# Shaping a minibinder against a DUF1684 protein

The site on this DUF1684 domain-containing protein from Microbacteriaceae mixes aromatic and other nonpolar side chains with acidic and basic ones, many of them on loops. A binder has to cover the greasy surfaces while leaving nearby charges either paired or in water.

Target sequence: MEVYPYAPEWILEGRFERVDDDRVIPFEHIADAGRTRELPVPGDIVVEIEGEEVRLSAFADGDRLQLVFADATTGRESYAPSRFLFIPRPDGDGPVTLDFTRAVVPPCGFSDWMNCPLPPAGNKLSAAVRAGERRVVYGDEA

Starting minibinder, 68 residues: MSEEEYFEEMFDRFIDAIRNLDVKEYREVRRELRSNPELSEFIRENSYSPTSYEEHEAFRKLYRMLNR

Predicted complex (target, then binder):
């Protein structure tokens, strides 16, 4: 797995704004031919990236939120169509850390038998997030 | 056993091999997947459901073990 150099400037502090534990948002998946599946998104993550306020949708899975994102590196320097960031699920409104140094290539980047969610429009960042995992090494077994 | 029961058992073997970091079992299941397009499609359609944080981490570790 190719990784970016450690980039602590991509450890960002944001805010979780709770909306509704039962709220769902449709996510396209890589193998579903444009169809969507509804995933629980109990709140919004609000963070400043390069001077701009960004509102992100991360779906809940047990005690974690999963952020499915793309950025300016996607498909040029890093795996397309997306990368994942997992964070602890907040109990309610409050601070949240987005540590992009822990961003990962999805299983779909190294397995033919996975069907991964794709980023919704708000999760497609204009910034170049040069942190975390980048892409699979060519010729690796998977 | 029925085809449906076989496919469900192979799905469980696939997920268990990943969770247990069982390289040998993973390669055995993968060989079956590559030789059986219907099984491959069944696994792909259902793999989304077991993609918890823990399973993602196990699969990433298994990937590293395969490529040592």
């Amino acid at each position: 797995m190719e990784v970016y150099p450690y980039a602590p400037e991509w450890i960002l502090e944001g805010r979780f704004e709770r909306v509704d534990d039962d709220r769902v948002i449709p996510f396209e998946h890589i193998a579903d031919a444009g169809r969507t599946r509804e995933l629980p998104v109990p709140g919004d993550i609000v963070v400043e990236i390069e001077g701009e306020e960004v509102r992100l949708s991360a779906f809940a899975d047990g005690d974690r939120l999963q952020l499915v994102f793309a950025d300016a590196t996607t498909g040029r320097e890093s795996y397309a169509p997306s990368r994942f960031l997992f964070i602890p699920r907040p109990d309610g409104d409050g601070p949240v850390t987005l540590d992009f140094t822990r961003a990962v290539v999805p299983p779909c980047g190294f397995s033919d038998w996975m069907n991964c969610p794709l980023p919704p429009a708000g999760n497609k960042l204009s910034a170049a997030v040069r942190a975390g995992e980048r892409r699979v090494v060519y010729g690796d077994e998977a | 056993m029925s085809e449906e029961e076989y496919f469900e058992e192979m799905f469980d073997r696939f997920i268990d091999a990943i969770r247990n970091l069982d390289v040998k079992e993973y390669r055995e299941v993968r060989r079956e997947l590559r030789s059986n397009p219907e099984l491959s499609e069944f696994i792909r359609e259902n793999s989304y459901s077991p993609t918890s944080y823990e399973e993602h981490e196990a699969f990433r570790k298994l990937y590293r073990m395969l490529n040592r």

All structures were computed, and each change in binding reflects how a structure prediction model scored that variant's interface, with nothing measured. Each variant was made from the best design so far. Swapped residues belong to the binder, and the partners they touch belong to the target.

## The W113 loop and nearby rim

F14Q changed a helix 1 phenylalanine that only grazed target W113 and M114. Predicted affinity decreased sharply. Glutamine kept just a faint touch on W113, and binder R60 and L66 lost packing. The ring may have supported the binder's fold, since its direct contacts hardly explain the loss.

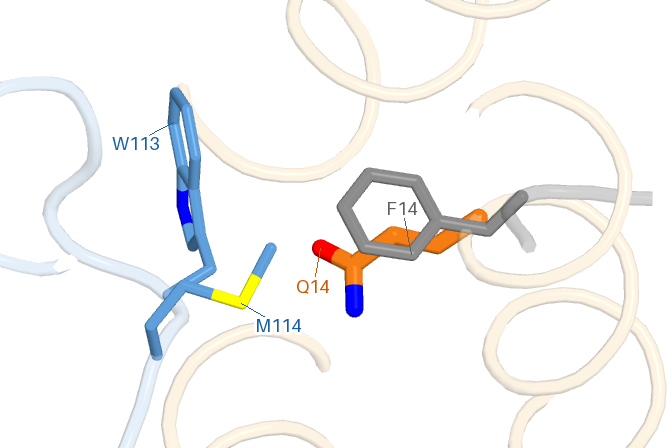
F14Q beside target W113 and M114, with the old side chain gray, the new one orange and target residues blue. Dashes in these pictures mark polar contacts in a single prediction; the description keeps to bonds found in a majority of the models.

R44L replaced a helix 3 arginine that lay against target W113 and hydrogen-bonded to the D112 backbone. The variant ranked about level with the start and was not kept. Leucine contacted A31, W113, M114 and N115, so broader packing probably offset the missing bond.

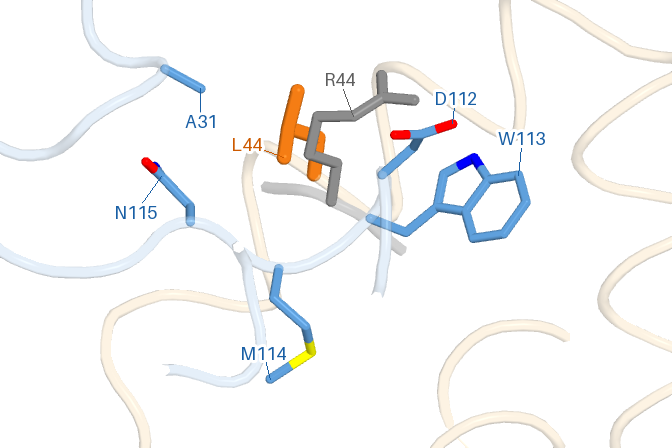
R44L with target A31 and D112 through N115.

T51A shortened a loop threonine that brushed target D61, Q66 and M114. The result was a predicted gain, and T51A was carried forward. Alanine still only skimmed D61 and Q66, but binder F14 settled onto target M114, and binder R34 took over from R27 and R30 in pairing with target E141. The benefit may have come from a small shift in how the binder sat.

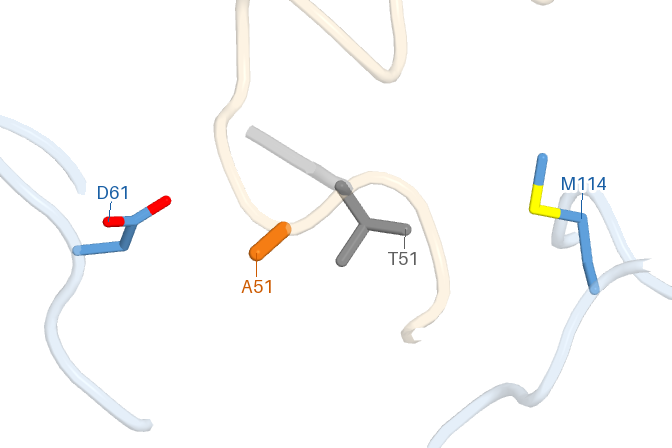
T51A near target D61 and M114.

## The target's C-terminal tail

Y63H altered a helix 4 tyrosine that touched target M1, F110, V136 and D140 and hydrogen-bonded to D140. It ranked lower than the best design so far. Histidine retained F110 and D140 and bonded to the E141 backbone, but lost M1 and V136, suggesting that the smaller, more polar ring covered this patch less well.

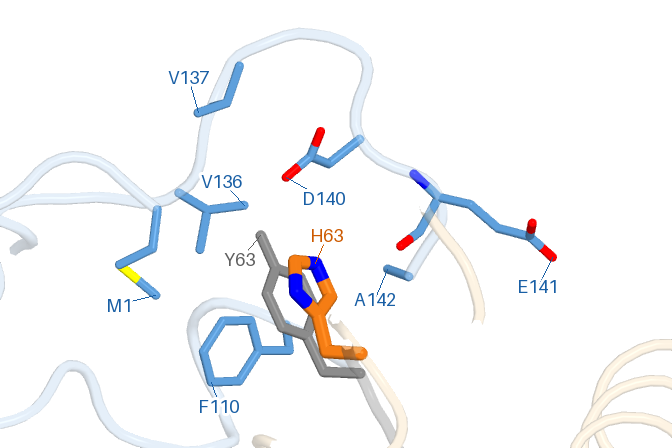
Y63H among target M1, F110, V136, D140 and E141.

Y26K and L33V came together in helix 2, where Y26 had rested on target A142 and bonded to its backbone, and L33 had touched W113. The predicted loss was large. The binder could not be placed with confidence, so neither new contacts nor individual blame could be assigned.

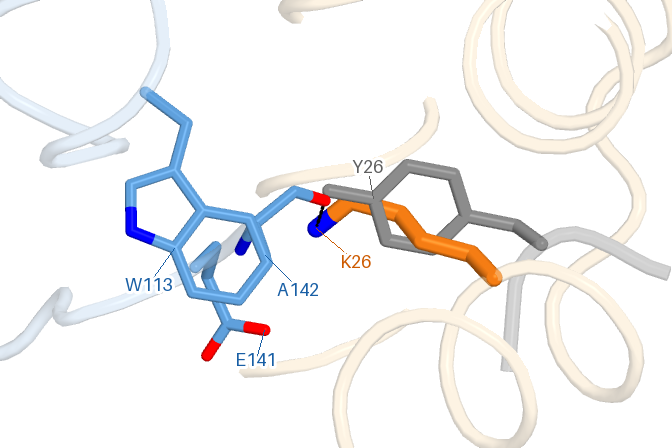
Y26K with target W113, E141 and A142.

Y26F removed the hydroxyl from the same tyrosine, while L66A trimmed a helix 4 leucine that also lay against target A142. The modelled interaction became much weaker. Neither new residue held a consistent target contact. Loosening of the tail was a plausible cause, though the swaps were not separated.

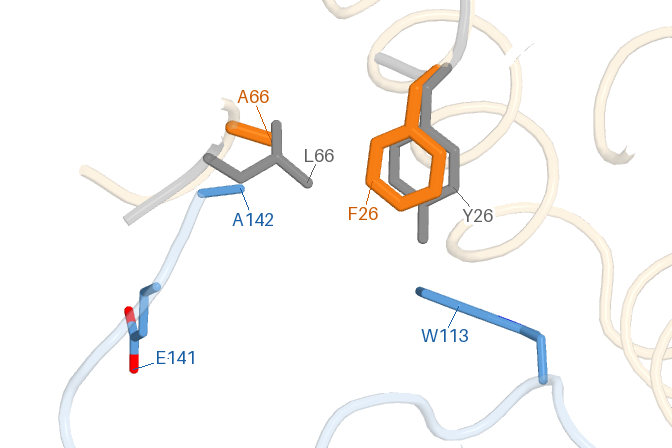
Y26F and L66A near target W113, E141 and A142.

Y26T, again at the contact with target A142, was paired with Y48E, at a loop tyrosine that lightly touched H29, M114 and N115. This variant ranked far lower. No reliable binding arrangement emerged, leaving it unclear whether either lost ring or the added charge was responsible.

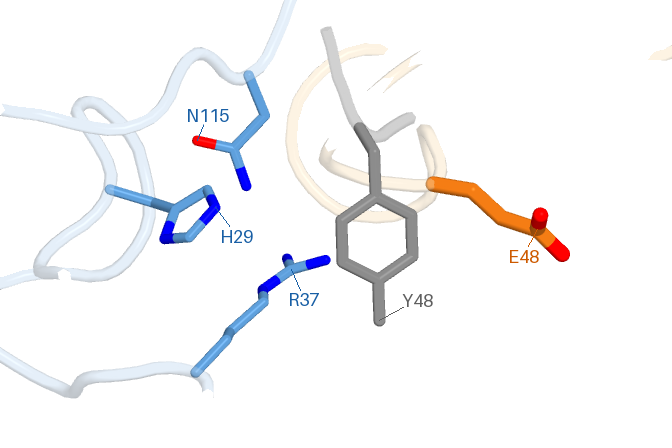
Y48E near target H29, R37 and N115.

## The nonpolar patch around F110 and M114

F59D put aspartate in place of a helix 4 phenylalanine nestled against target P107, F110, S111, M114 and A142. Predicted affinity fell steeply. The complex was too uncertain for contacts to be read, but burying a carboxylate on this largely nonpolar surface would probably be costly.

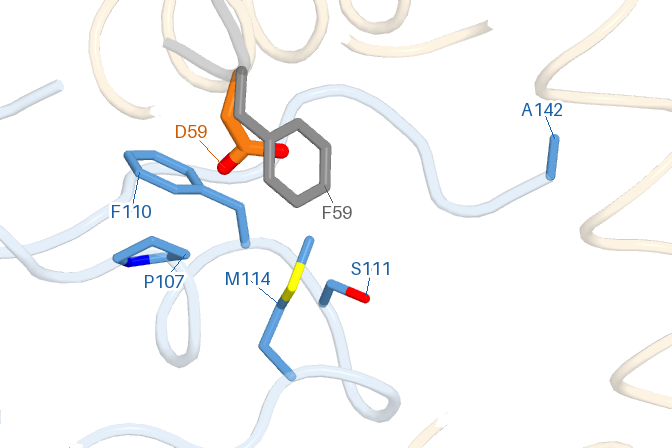
F59D with target P107, F110, S111, M114 and A142.

S47M exchanged a helix 3 serine that hydrogen-bonded to the target W113 backbone. The modelled interaction was essentially unchanged, and serine was retained. Methionine leaned on M114, while binder I43 and S49 gained contacts with target W113 and N115, respectively. These apparently balanced the lost bond and other lost contacts.

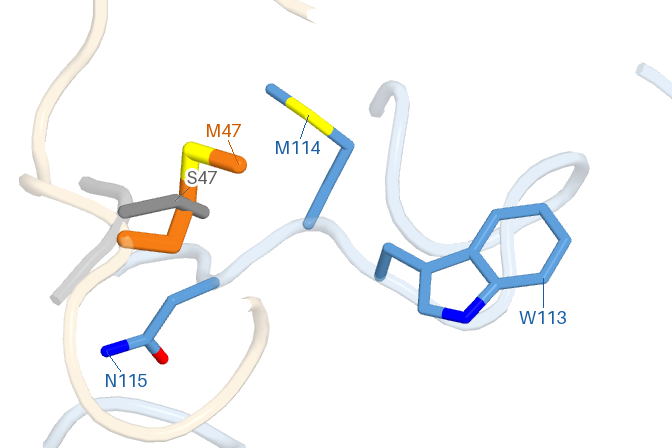
S47M beside target W113, M114 and N115.

R34H changed a helix 2 arginine that touched target W113 and formed a salt bridge with E141, and F59T replaced the ring on the nonpolar patch. The pair was far inferior by the score. Histidine kept W113 without the bridge, threonine reached only P107 and F110, and binder Y63 let go of target D140. Either swap could have contributed.

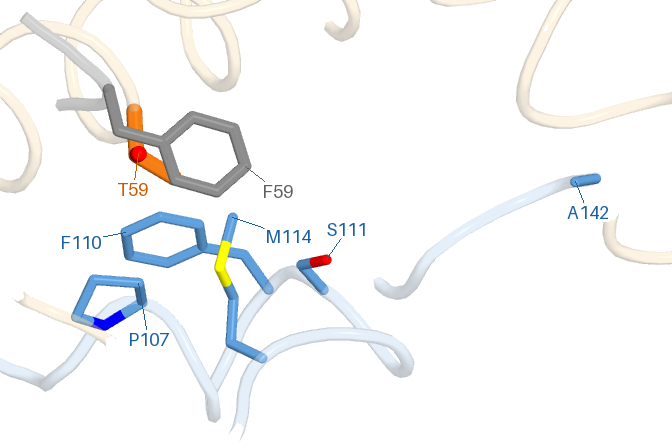
F59T against target P107, F110, S111, M114 and A142.

## The flanks of the W113 loop

S40K and S49L replaced a helix 3 serine hydrogen-bonded to target W113 and a loop serine touching C116. Together they gave a predicted loss. Lysine lay against D112 and leucine against M114, and binder S47 also lost its bond to the target W113 backbone. Poorer hydrogen bonding around that tryptophan may explain the result.

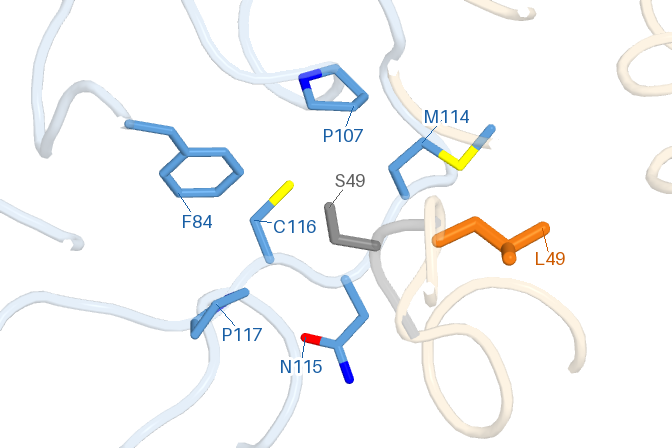
S49L with target F84, P107 and M114 through P117.

R30E reversed the charge of a helix 2 residue touching target W113 and A142, and S52G changed a loop serine whose backbone bonded to D61. Predicted affinity decreased greatly. Glycine kept that bond and glutamate hydrogen-bonded to W113, but binder Y26 and R34 lost their links to the target's tail. Repulsion from the acidic tail or a floppier binder loop could have been responsible.

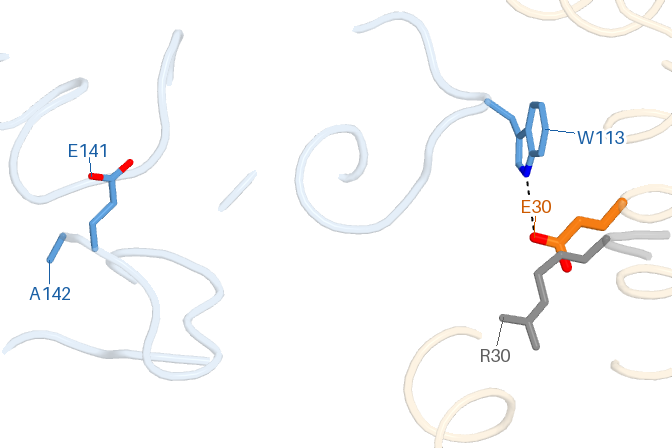
R30E near target W113, E141 and A142.

## Helix 4 and its neighbors across the site

Y53P replaced a tyrosine near the start of helix 4 that rested on target R64 and F86. The variant ranked much lower. Proline touched the same residues, so the local contacts did not explain the drop. Its smaller surface or constrained backbone may have mattered, and binder R34 lost its bridge to target E141.

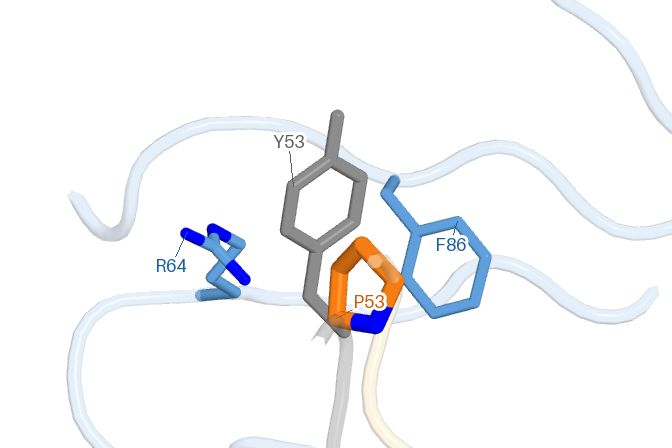
Y53P beside target R64 and F86.

R44M changed the arginine that now touched target A31 and bonded to the D112 backbone, while Y63F removed the hydroxyl from the tyrosine bonded to D140. Predicted affinity held about steady, and neither swap was kept. Methionine covered A31, W113, M114 and N115, and phenylalanine contacted F110, V136 and D140 through A142. The ring at binder position 63 therefore seemed more important than its hydroxyl, although methionine could have masked a cost.

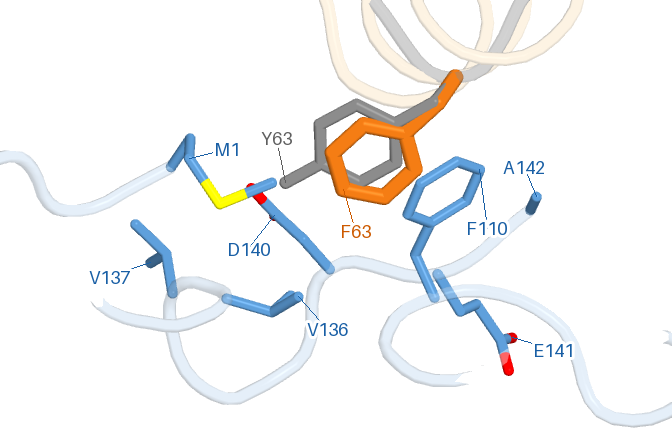
Y63F among target M1, F110, V136 and D140 through A142.

L33Y enlarged the helix 2 leucine lying against target W113. The modelled interaction got weaker. Tyrosine hydrogen-bonded to the D112 and W113 backbones, and binder I18 and Y26 came into contact with W113 as R30 and R34 left it. The bulkier ring probably rearranged a fit that had already suited the tryptophan.

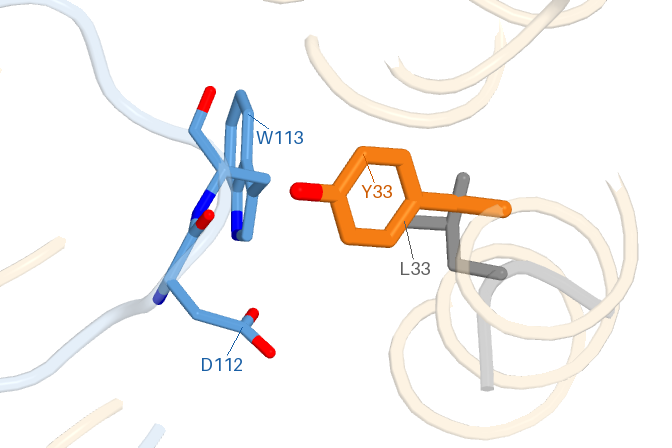
L33Y with target D112 and W113.

R44L, at the arginine contacting target A31 and D112, was combined with E54Y, at a helix 4 glutamate close to the like-charged target D63. Predicted affinity increased, and both swaps joined T51A in the best design so far. Leucine again packed against A31, W113, M114 and N115, while tyrosine hydrogen-bonded to D63. Because R44L alone had been neutral, replacing repulsion with a hydrogen bond was the likelier cause. However, that earlier variant lacked T51A, and E54Y was never tested alone.

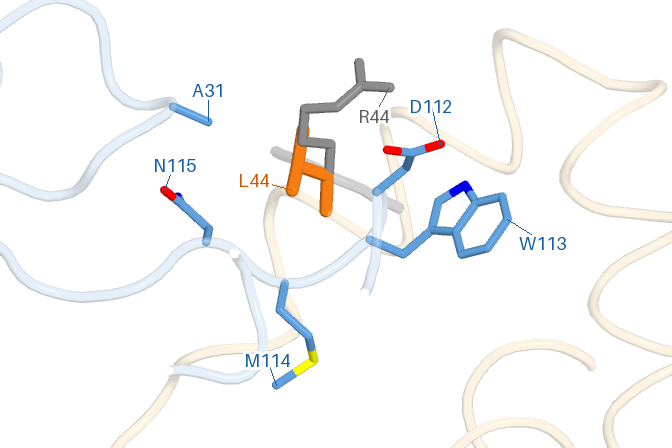
R44L beside target A31, D112, W113, M114 and N115.

Y63H was tried on this new background, where the tyrosine spanned target M1, F110, V136 and D140 through A142 and bonded to D140. A large predicted loss followed. Histidine again touched only F110 and D140 and bonded to the E141 backbone, while binder F59 and L66 came off target A142. Reduced coverage remained the likely reason.

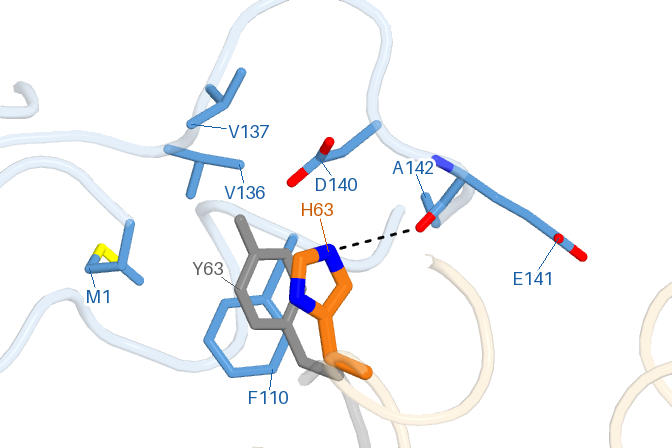
Y63H with target M1, F110, V136 and D140 through A142.

Y53E and N67H altered opposite ends of helix 4. Y53 had rested on target R64 and F86, and N67 had touched D140 and bonded to the E141 backbone. The variant was greatly inferior by the score. Glutamate formed a salt bridge with R64 and still touched F86, while histidine met E141 without the backbone bond. The new charge pair apparently could not make up for the lost ring, the lost bond or both.

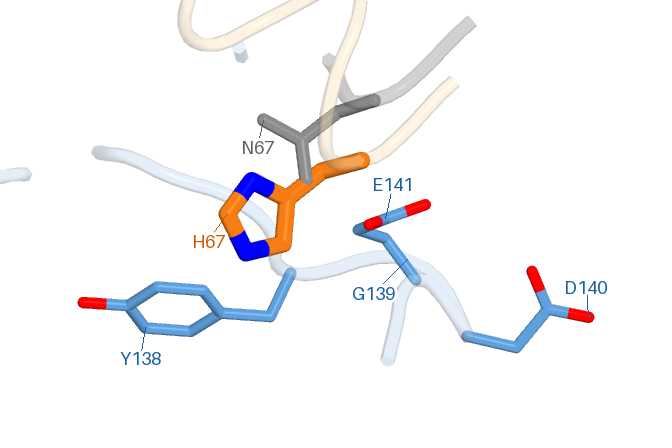
N67H near target Y138, G139, D140 and E141.

F59M put a flexible nonpolar chain in place of the ring contacting target P107, F110, S111, M114 and A142. It ranked lower. Methionine reached only F110 and M114, suggesting that this patch needed the ring's breadth as well as its hydrophobicity.

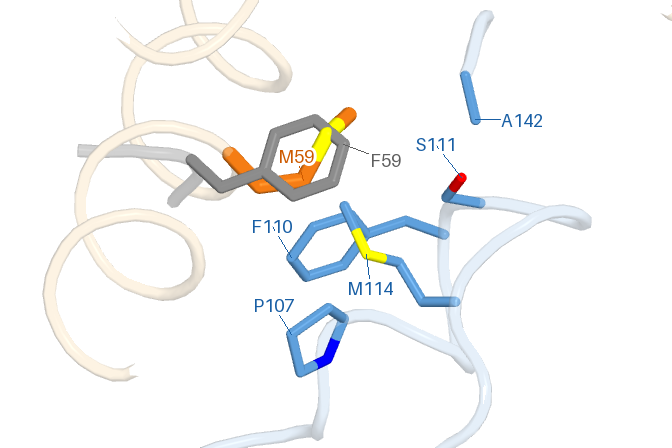
F59M against target P107, F110, S111, M114 and A142.

## The whole interface

The best design overall carried R44L, T51A and E54Y. It ranked far higher than the start, and its interface was predicted with confidence.

Final sequence: MSEEEYFEEMFDRFIDAIRNLDVKEYREVRRELRSNPELSEFILENSYSPASYYEHEAFRKLYRMLNR

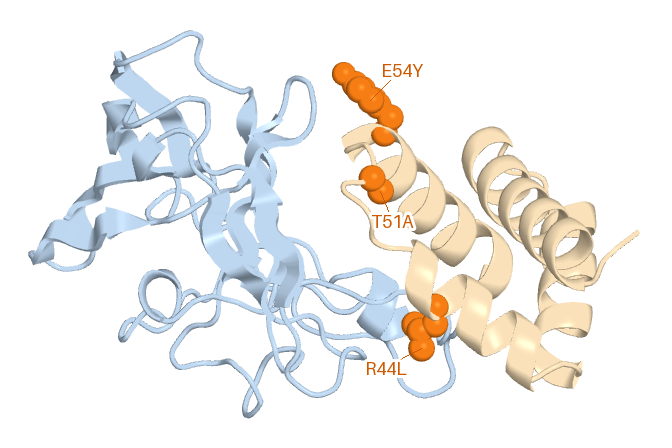
The final complex, with the target pale blue, the binder pale orange and side chains that differ from the start as orange spheres.

The predictions favored an aromatic face on binder helix 4. Phenylalanine at 59 suited target P107, F110 and M114, tyrosine or perhaps phenylalanine at 63 bridged F110 and the tail, and tyrosine at 53 covered R64 and F86. A neutral hydrogen-bond donor at binder position 54 appeared to suit target D63 better than an acid did.

Around target W113, the predictions favored keeping binder F14 and L33, while position 44 accepted leucine and 47 tolerated methionine. Alanine was preferred to threonine at loop position 51. Combined swaps suggested, less firmly, keeping binder S40 bonded to W113, and binder Y26, R30, R34, L66 and N67 along the target's acidic tail.

The changes to avoid were smaller or more polar replacements for the interface rings, extra bulk at binder position 33 and, probably, negative charge near the target's acids. A new hydrogen bond or salt bridge did not improve predicted binding when established packing was lost with it.